Side-chain changes in a nanobody modelled against UPF0102 protein A2Y22_02445

A loop isoleucine, flanked by a leucine and a phenylalanine, marked the site on UPF0102 protein A2Y22_02445 from Eubacteriales. The site also took in the preceding helix and nearby strand phenylalanines. All structures and binding effects described here were calculated, and none was measured.

Target sequence: MNKRKIGGEAEEVAAKYLESKGYKIVEKNYNCSFGEIDIIARKDGFFIFIEVKYRRDLSYGYPVEAVTYSKQKVIRKVATLYIKHKNLIFEKNFRFDVVGILGELEFPTISLIENAF

Starting nanobody (VHH) sequence: QVQLQESGGGLVQAGGSLRLSCAASGTIFSTNAMGWYRQAPGKEREFVATISLIGNTYYADSVKGRFTISRDNAKNTVYLQMNSLKPEDTAVYYCAVHIVDGSTVLRILVYWGQGTQVTVSS

Backbone model:
């Protein structure tokens, strides 16, 4: 199994988890020249940009701890472009969430940090 | 300071047409969504139409099918073509720019022009 397939499976696990928590998925895998956003969703009046981090084990720390300041800046830039392109002028509340997935994807440990950055 | 200059307002009979124009600086125009709002006497300012950086449009229900928003990138100008005008369309029309501020808290800021009067007589 290559990394791209495992990443896609992790994102699907995250999407199902988020739906179980009342998130309404708007779009997955938004890409532009500056980078990408894994999942975009709505919940409770928020328009939410979501980063999914997957680790099989703790060799590289907890998944939610892996979102660097540099990565946060990229995500903010891509989100800004998304808002402009989709013309989201009526959305008043935006936030960034992180879904961390640890372990085997069949039996993962999932954590959600709302308003992570 | 954001500078928006509207033109094209005036008096027109019901059923008539007008075309509003709004010029913006190249940087403001090329990096932001543009739009039109209106304010009738004694009422709050209301949304009319918007056009995104890449040309996606959205309209208030009250003007759908009658008004068309467009942008001319060569002239840094946004237009509002208003057809089949009704007395209810009488208002001051404001050009707007929607600026996404993502530096700390992601938010949308709106900046207005001075407005142009549109009066539709019955």
């Amino acid at each position: 199994m290559n990394k791209r397939k495992i990443g896609g499976e992790a994102e699907e696990v995250a999407a199902k988890y988020l739906e179980s928590k009342g998130y309404k998925i708007v779009e997955k895998n938004y890409n532009c020249s500056f980078g990408e956003i894994d999942i975009i969703a709505r919940k409770d009046g928020f328009f939410i940009f979501i980063e999914v981090k997957y680790r099989r084990d703790l060799s590289y720390g907890y998944p939610v701890e892996a979102v660097t300041y540099s990565k946060q800046k990229v995500i903010r830039k891509v989100a800004t472009l998304y808002i402009k392109h989709k013309n989201l002028i009526f959305e008043k509340n935006f936030r960034f969430d992180v879904v961390g997935i640890l372990g085997e994807l069949e039996f993962p440990t999932i954590s959600l940090i709302e308003n992570a950055f | 300071q954001v500078q928006l200059q509207e033109s094209g307002g005036g008096l027109v009979q019901a059923g008539g047409s007008l075309r509003l124009s709004c010029a913006a600086s190249g940087t403001i125009f090329s990096t932001n969504a543009m739009g039109w709002y209106r304010q009738a006497p004694g009422k709050e300012r209301e949304f009319v139409a918007t056009i995104s950086l890449i040309g996606n449009t959205y309209y208030a229900d009250s003007v759908k099918g009658r008004f068309t928003i467009s942008r001319d990138n060569a002239k840094n100008t946004v237009y509002l073509q208003m057809n089949s005008l009704k007395p209810e369309d009488t208002a001051v029309y404001y050009c707007a720019v929607h600026i996404v501020d993502g530096s700390t808290v992601l938010r949308i800021l709106v900046y207005w022009g001075q407005g142009t009067q549109v009066t539709v007589s019955s």

Numbering ran sequentially along each chain, not by an antibody scheme. In the starting model, that isoleucine, target I89, lay against binder F47 in the framework, T50 in CDR2, and H98 and I108 in CDR3. Binder V100 rested on the target helix, and binder L106 reached the strand phenylalanines. Each variant was made from, and compared with, the best design so far, called the working design.

N56->I/L106->M came out ahead in the prediction. In CDR2, N56 had hydrogen-bonded to the backbone of target H85, whereas I56 made a backbone hydrogen bond to target N87. M106 kept the leucine's contacts with target I83, F94 and F96 but exchanged F49 for A79. Binder Y58 also gained a hydrogen bond to the backbone of target K86 and contact with N87. Neither change could be credited alone, and both entered the working design.

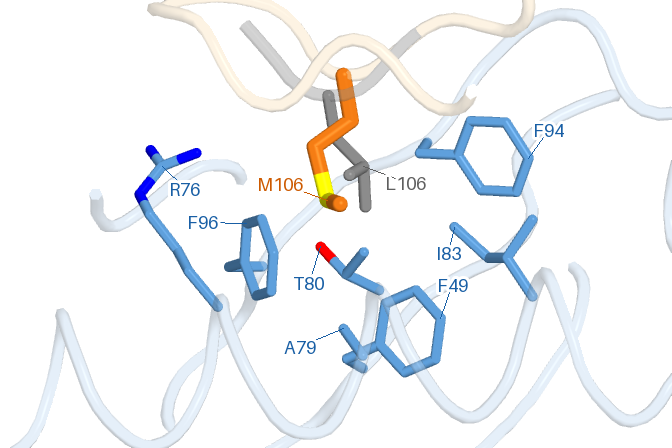
L106->M near target F49, A79, I83, F94 and F96, with the old side chain gray, the new one orange and target residues blue. Dashes in these pictures mark polar contacts in a single prediction; the text counts only contacts that most of the models share.

L53->W/R107->A was strongly disfavored by the calculation. L53 in CDR2 had rested against target K84 and H85, while R107 in CDR3 only grazed target F94. The variant could not be placed reliably on the target. The indole may have been too large beside the helix, but loss of the arginine could also have been responsible.

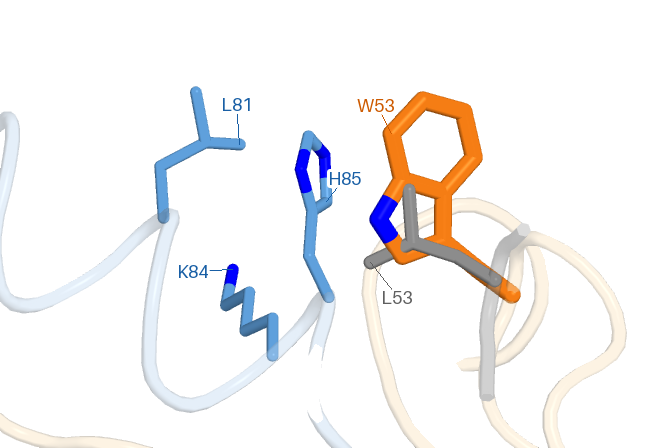
L53->W beside target L81, K84 and H85.

N32->Q fell far behind in the prediction. N32 in CDR1 had made only marginal contact with target K84, yet lengthening it by a methylene left no dependable model of the complex. So slight a contact did not explain the loss.

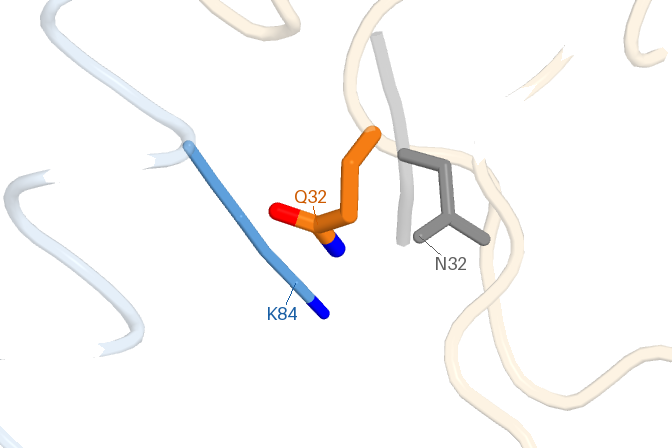
N32->Q near target K84, overlaid on the earlier pose.

The calculation heavily disfavored M106->Y/I108->D. Both original side chains had lain against target I83 and F94, with I108 also reaching I89, and the variant had no well-defined binding mode. Burying a carboxylate on this nonpolar surface would probably be costly, although the tyrosine might also have fitted poorly.

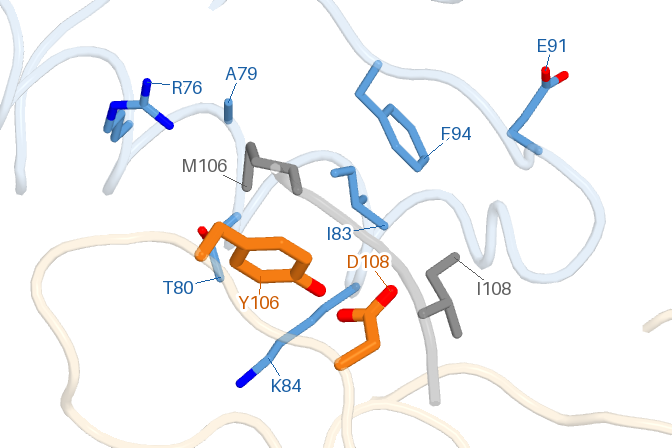
M106->Y/I108->D near target A79, I83, E91 and F94, overlaid on the earlier pose.

L53->D/M106->L came out about level with the working design and was not kept. D53 replaced packing against target K84 and H85 with a hydrogen bond to H85, and L106 touched target F49 in place of A79. Position 53 seemed able to meet these polar residues by either kind of contact, unless the two changes had offset each other.

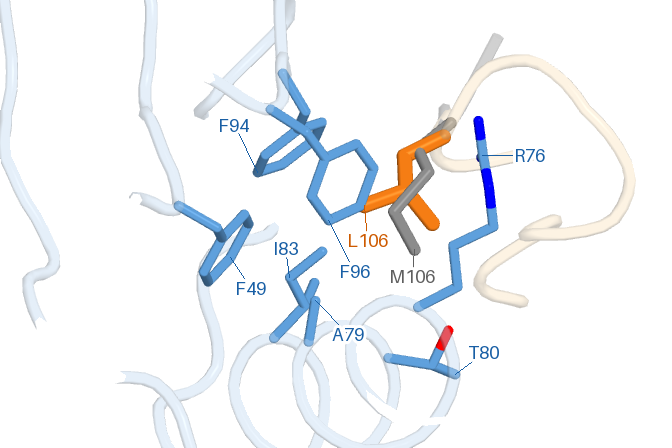
M106->L among target F49, A79, I83, F94 and F96.

Y58->L/V100->L finished far behind, with no trustworthy placement on the target. Y58 in CDR2 had hydrogen-bonded to the backbone of target K86 and leaned on N87, while V100 had covered target T80, I83 and K84. Leucine lacked the hydroxyl at 58 and added bulk at 100, and either could have disturbed the fit along the helix.

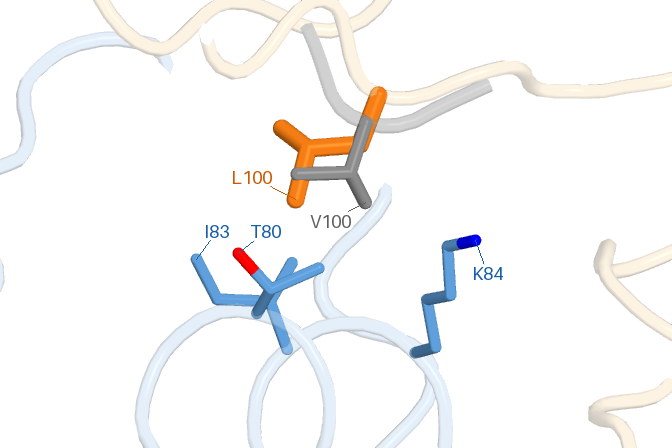
V100->L against target T80, I83 and K84.

T31->V/T104->S was also strongly disfavored. T31 in CDR1 had made a backbone hydrogen bond to target K84, and T104 in CDR3 had just brushed target R76. The variant's position on the target was uncertain. Since a backbone bond need not depend on the side chain, the contacts offered no clear cause.

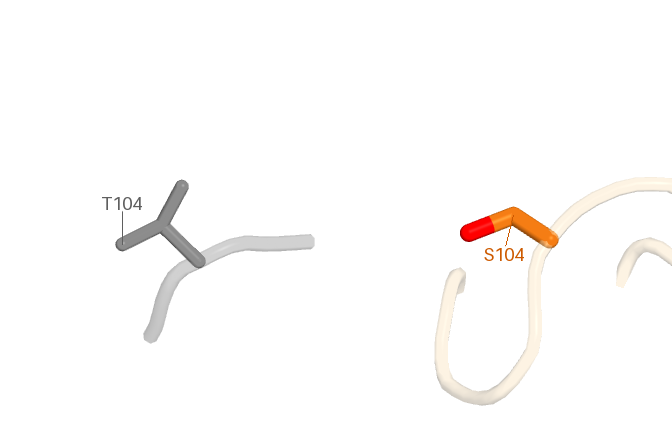
T104->S overlaid on the earlier pose, with no target residue near enough to draw.

T50->H/R107->Q came out behind in the prediction. H50 stayed against target I89 and added a hydrogen bond to N87, while Q107 lost the arginine's faint contact with target F94. Elsewhere, binder F47 parted from target I89, binder L53 from target H85, and binder I56 lost its backbone bond to target N87. The new bond apparently did not make up for these losses.

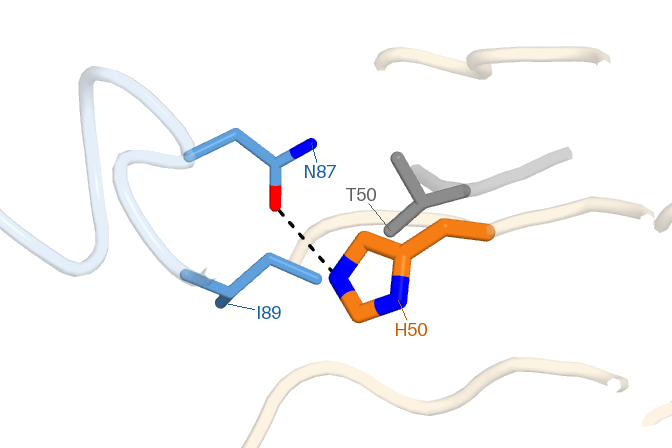
T50->H beside target N87 and I89.

The prediction put T50->F/M106->L far behind. T50 had sat against target I89 and M106 against the patch around target I83, but no reliable complex emerged for the variant. Because leucine at 106 had been accommodated before, the likelier cause was a phenyl ring too large for the space at 50.

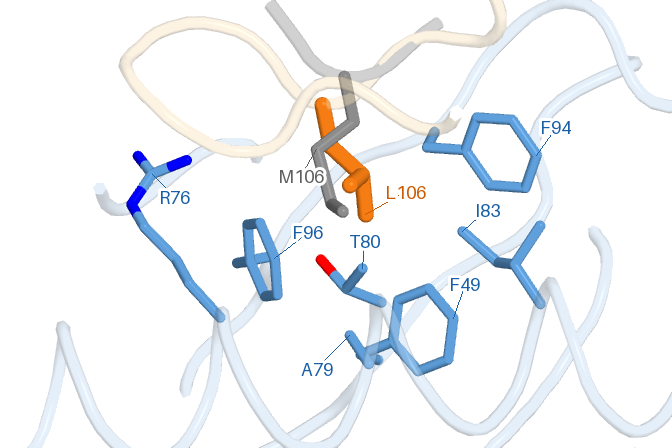
M106->L facing target F49, I83, F94 and F96.

R107->Y was disfavored by a wide margin. The arginine had scarcely reached target F94, yet with tyrosine the nanobody found no convincing orientation. The contacts did not account for this, though an effect on the shape of CDR3, between binder M106 and I108, was possible.

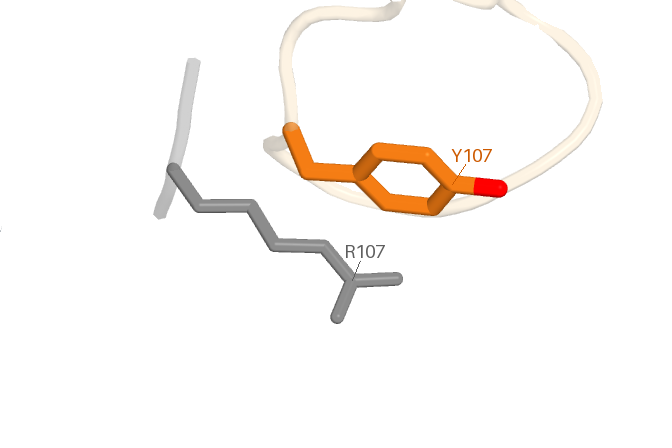
R107->Y overlaid on the earlier pose, with no target residue in drawing range.

M106->R came out far behind the working design. Methionine had fitted among target A79, I83, F94 and F96, whereas the arginine variant could not be positioned with any certainty. Both side chains are long and flexible, so the charged guanidinium group was probably what this hydrophobic patch could not accommodate.

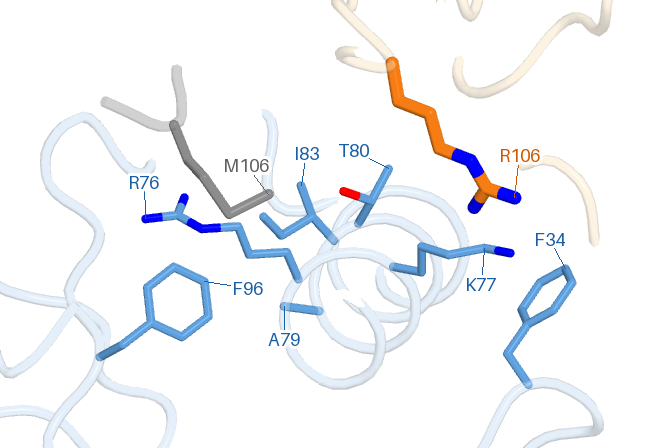
M106->R near target R76, A79, I83 and F96, overlaid on the earlier pose.

I51->A left the prediction essentially unchanged and was not adopted. Either residue at this CDR2 position only skimmed target N87, suggesting that the side chain contributed little to the interface. Binder M106 lost its contact with target A79 at no evident cost.

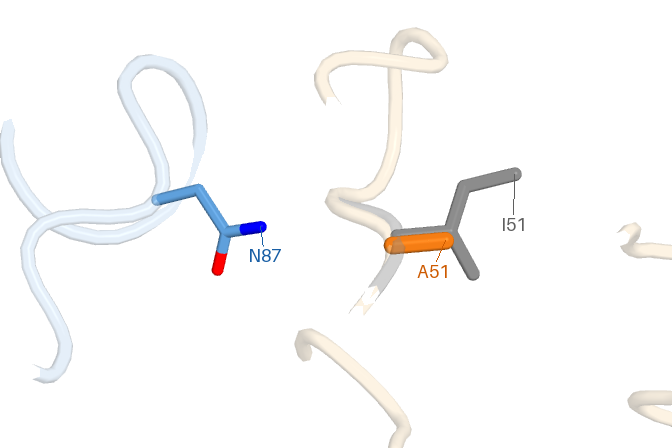
I51->A near target N87.

With T50->N/R107->K, the nanobody came out behind in the prediction. N50 preserved the contact with target I89 and formed a hydrogen bond to N87, and K107, like the arginine, hardly reached target F94. Binder Y58, however, lost its bond to the backbone of target K86. As with histidine, a new bond from position 50 coincided with a loss elsewhere in CDR2, but both variants also altered 107, so the cause remained open.

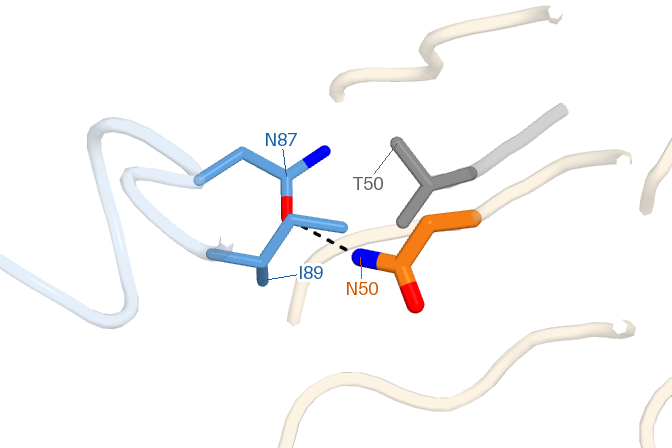
T50->N beside target N87 and I89.

S52->G was favored by the calculation and joined the working design. S52 in CDR2 had pressed against target N87, while glycine made only light contact with K84 and N87. Binder I56, however, now packed against target K86 and N87. Removing the side chain may have given CDR2 the room or flexibility to settle against the end of the helix.

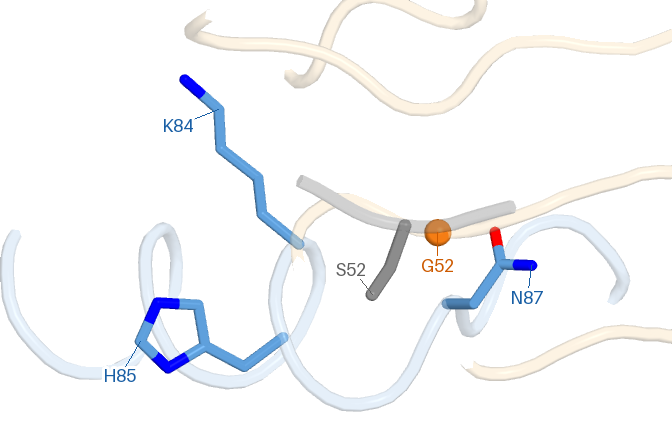
S52->G near target K84, H85 and N87.

M106->L, made on its own, came out roughly even with the working design, and methionine was retained. Leucine again met target F49 instead of A79 while holding on to I83, F94 and F96. The patch appeared to accept either nonpolar side chain, which hinted, without establishing it, that the first variant's gain had owed more to position 56.

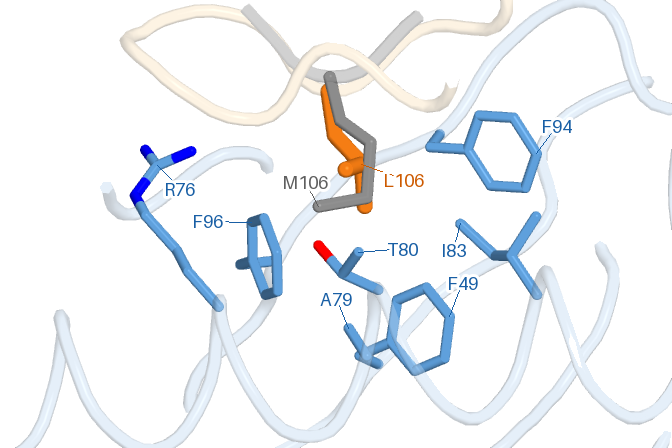
M106->L against target F49, A79, I83, F94 and F96.

The calculation strongly disfavored H98->I/T104->D. I98 lay against target I89 as the histidine had, and D104 kept the backbone hydrogen bond to target R76 that T104 made in the working design. These unchanged contacts left the loss unexplained. A branched side chain in place of a flat ring at 98, or a new charge at 104, might have unsettled CDR3.

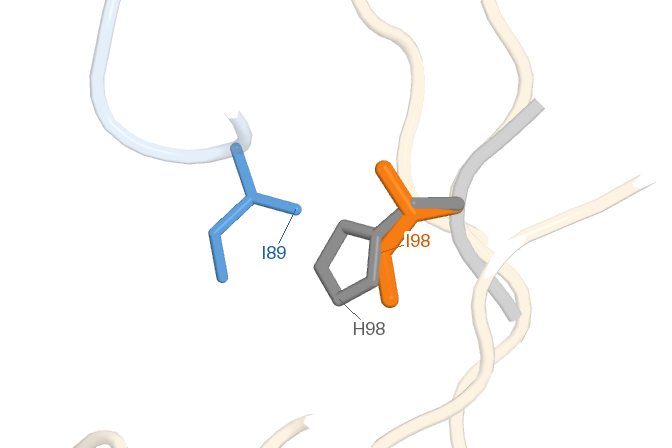
H98->I beside target I89.

T31->S/G52->E ended far behind in the prediction. T31 had bonded through its backbone to target K84, and G52 had lightly touched target K84 and N87, but the variant gave no settled arrangement with the target. Given the gain from removing the serine at 52, crowding by the much longer glutamate was a plausible cause, although the change at 31 could not be excluded.

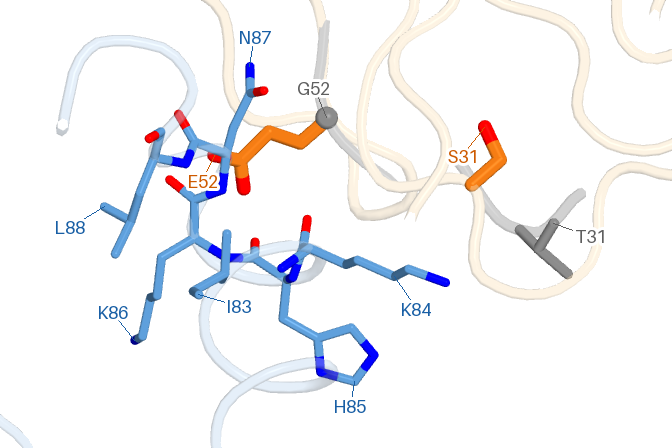
T31->S/G52->E near target K84, H85, K86 and N87, overlaid on the earlier pose.

N32->S/A33->E was heavily disfavored by the calculation. In CDR1, N32 had only skirted target K84, and A33 target N87 and I89. The modelled complex of the variant was unreliable. Glutamate may have brought too much bulk and charge close to target I89, but the earlier single change at 32 had shown that position to be sensitive too.

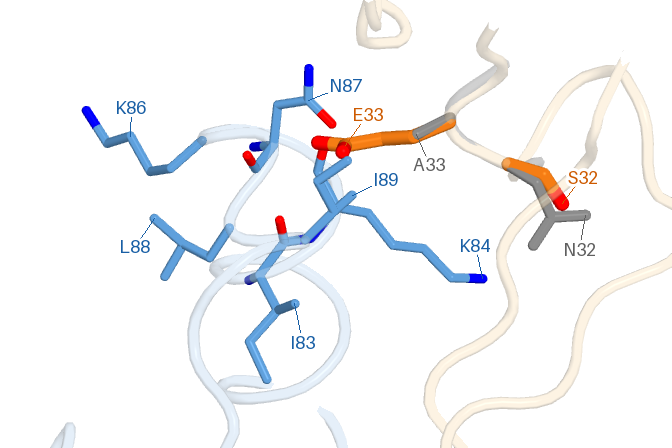
N32->S/A33->E near target I83, K84, N87 and I89, overlaid on the earlier pose.

L53->I/H98->F came out ahead in the prediction, and both changes were kept. I53 rested against target K84 and H85 as the leucine had, and F98 took over the histidine's contact with target I89. With the partners unchanged, any gain presumably lay in the quality of the fit. Phenylalanine retained a flat ring while shedding the polar nitrogens, which could suit the target isoleucine, but its effect was not separated from that of I53.

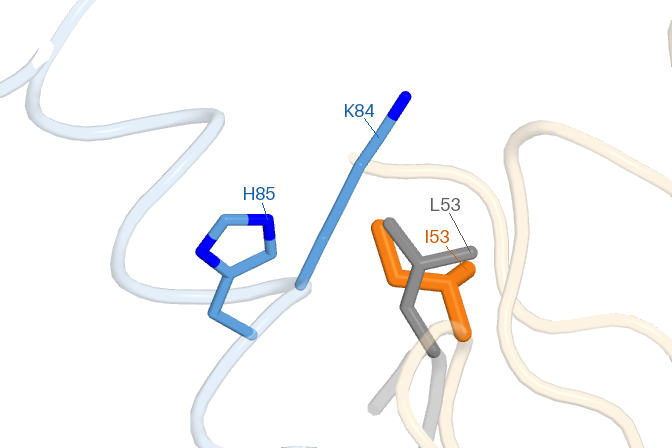
L53->I against target K84 and H85.

This variant was the best design overall. It differed from the starting nanobody by S52->G/L53->I/N56->I/H98->F/L106->M, came out far ahead of it in the prediction, and had a confidently modelled interface.

Final nanobody sequence: QVQLQESGGGLVQAGGSLRLSCAASGTIFSTNAMGWYRQAPGKEREFVATIGIIGITYYADSVKGRFTISRDNAKNTVYLQMNSLKPEDTAVYYCAVFIVDGSTVMRILVYWGQGTQVTVSS

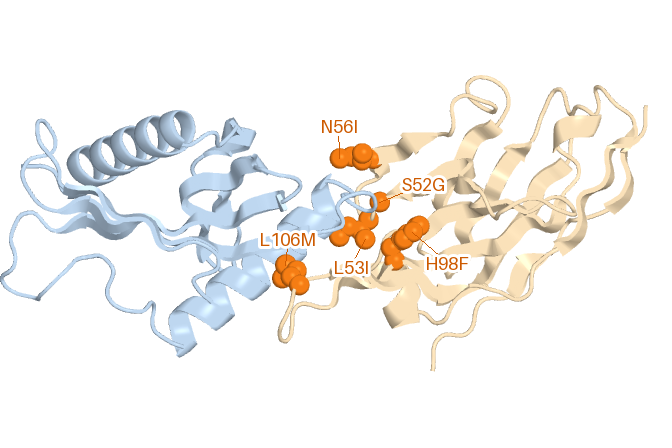
The whole final complex, with the target pale blue, the binder pale orange and the side chains that differed from the start as orange spheres.

Taken together, the predictions favored a binder that covered target I83, I89, F94 and F96 with nonpolar side chains. Binder F47, T50, F98 and I108 surrounded target I89, binder V100 lay on the helix, and methionine or leucine at 106 reached the strand phenylalanines. Along target K84 to N87, the favored CDR2 had glycine at 52, isoleucines at 53, 54 and 56, and a tyrosine at 58 bonded to the backbone of target K86. Binder T50 hydrogen-bonded to target N87, and backbone bonds linked binder T31 to target K84, binder I56 to target N87, and binder G102 and T104 to target R76.

The calculation disfavored variants that brought charge to the hydrophobic patch through 106 or 108, or added bulk at 33, 50, 52, 53 or 100, though most of that evidence came from paired changes. It also favored leaving binder N32 and R107 in place, despite how little either touched the target.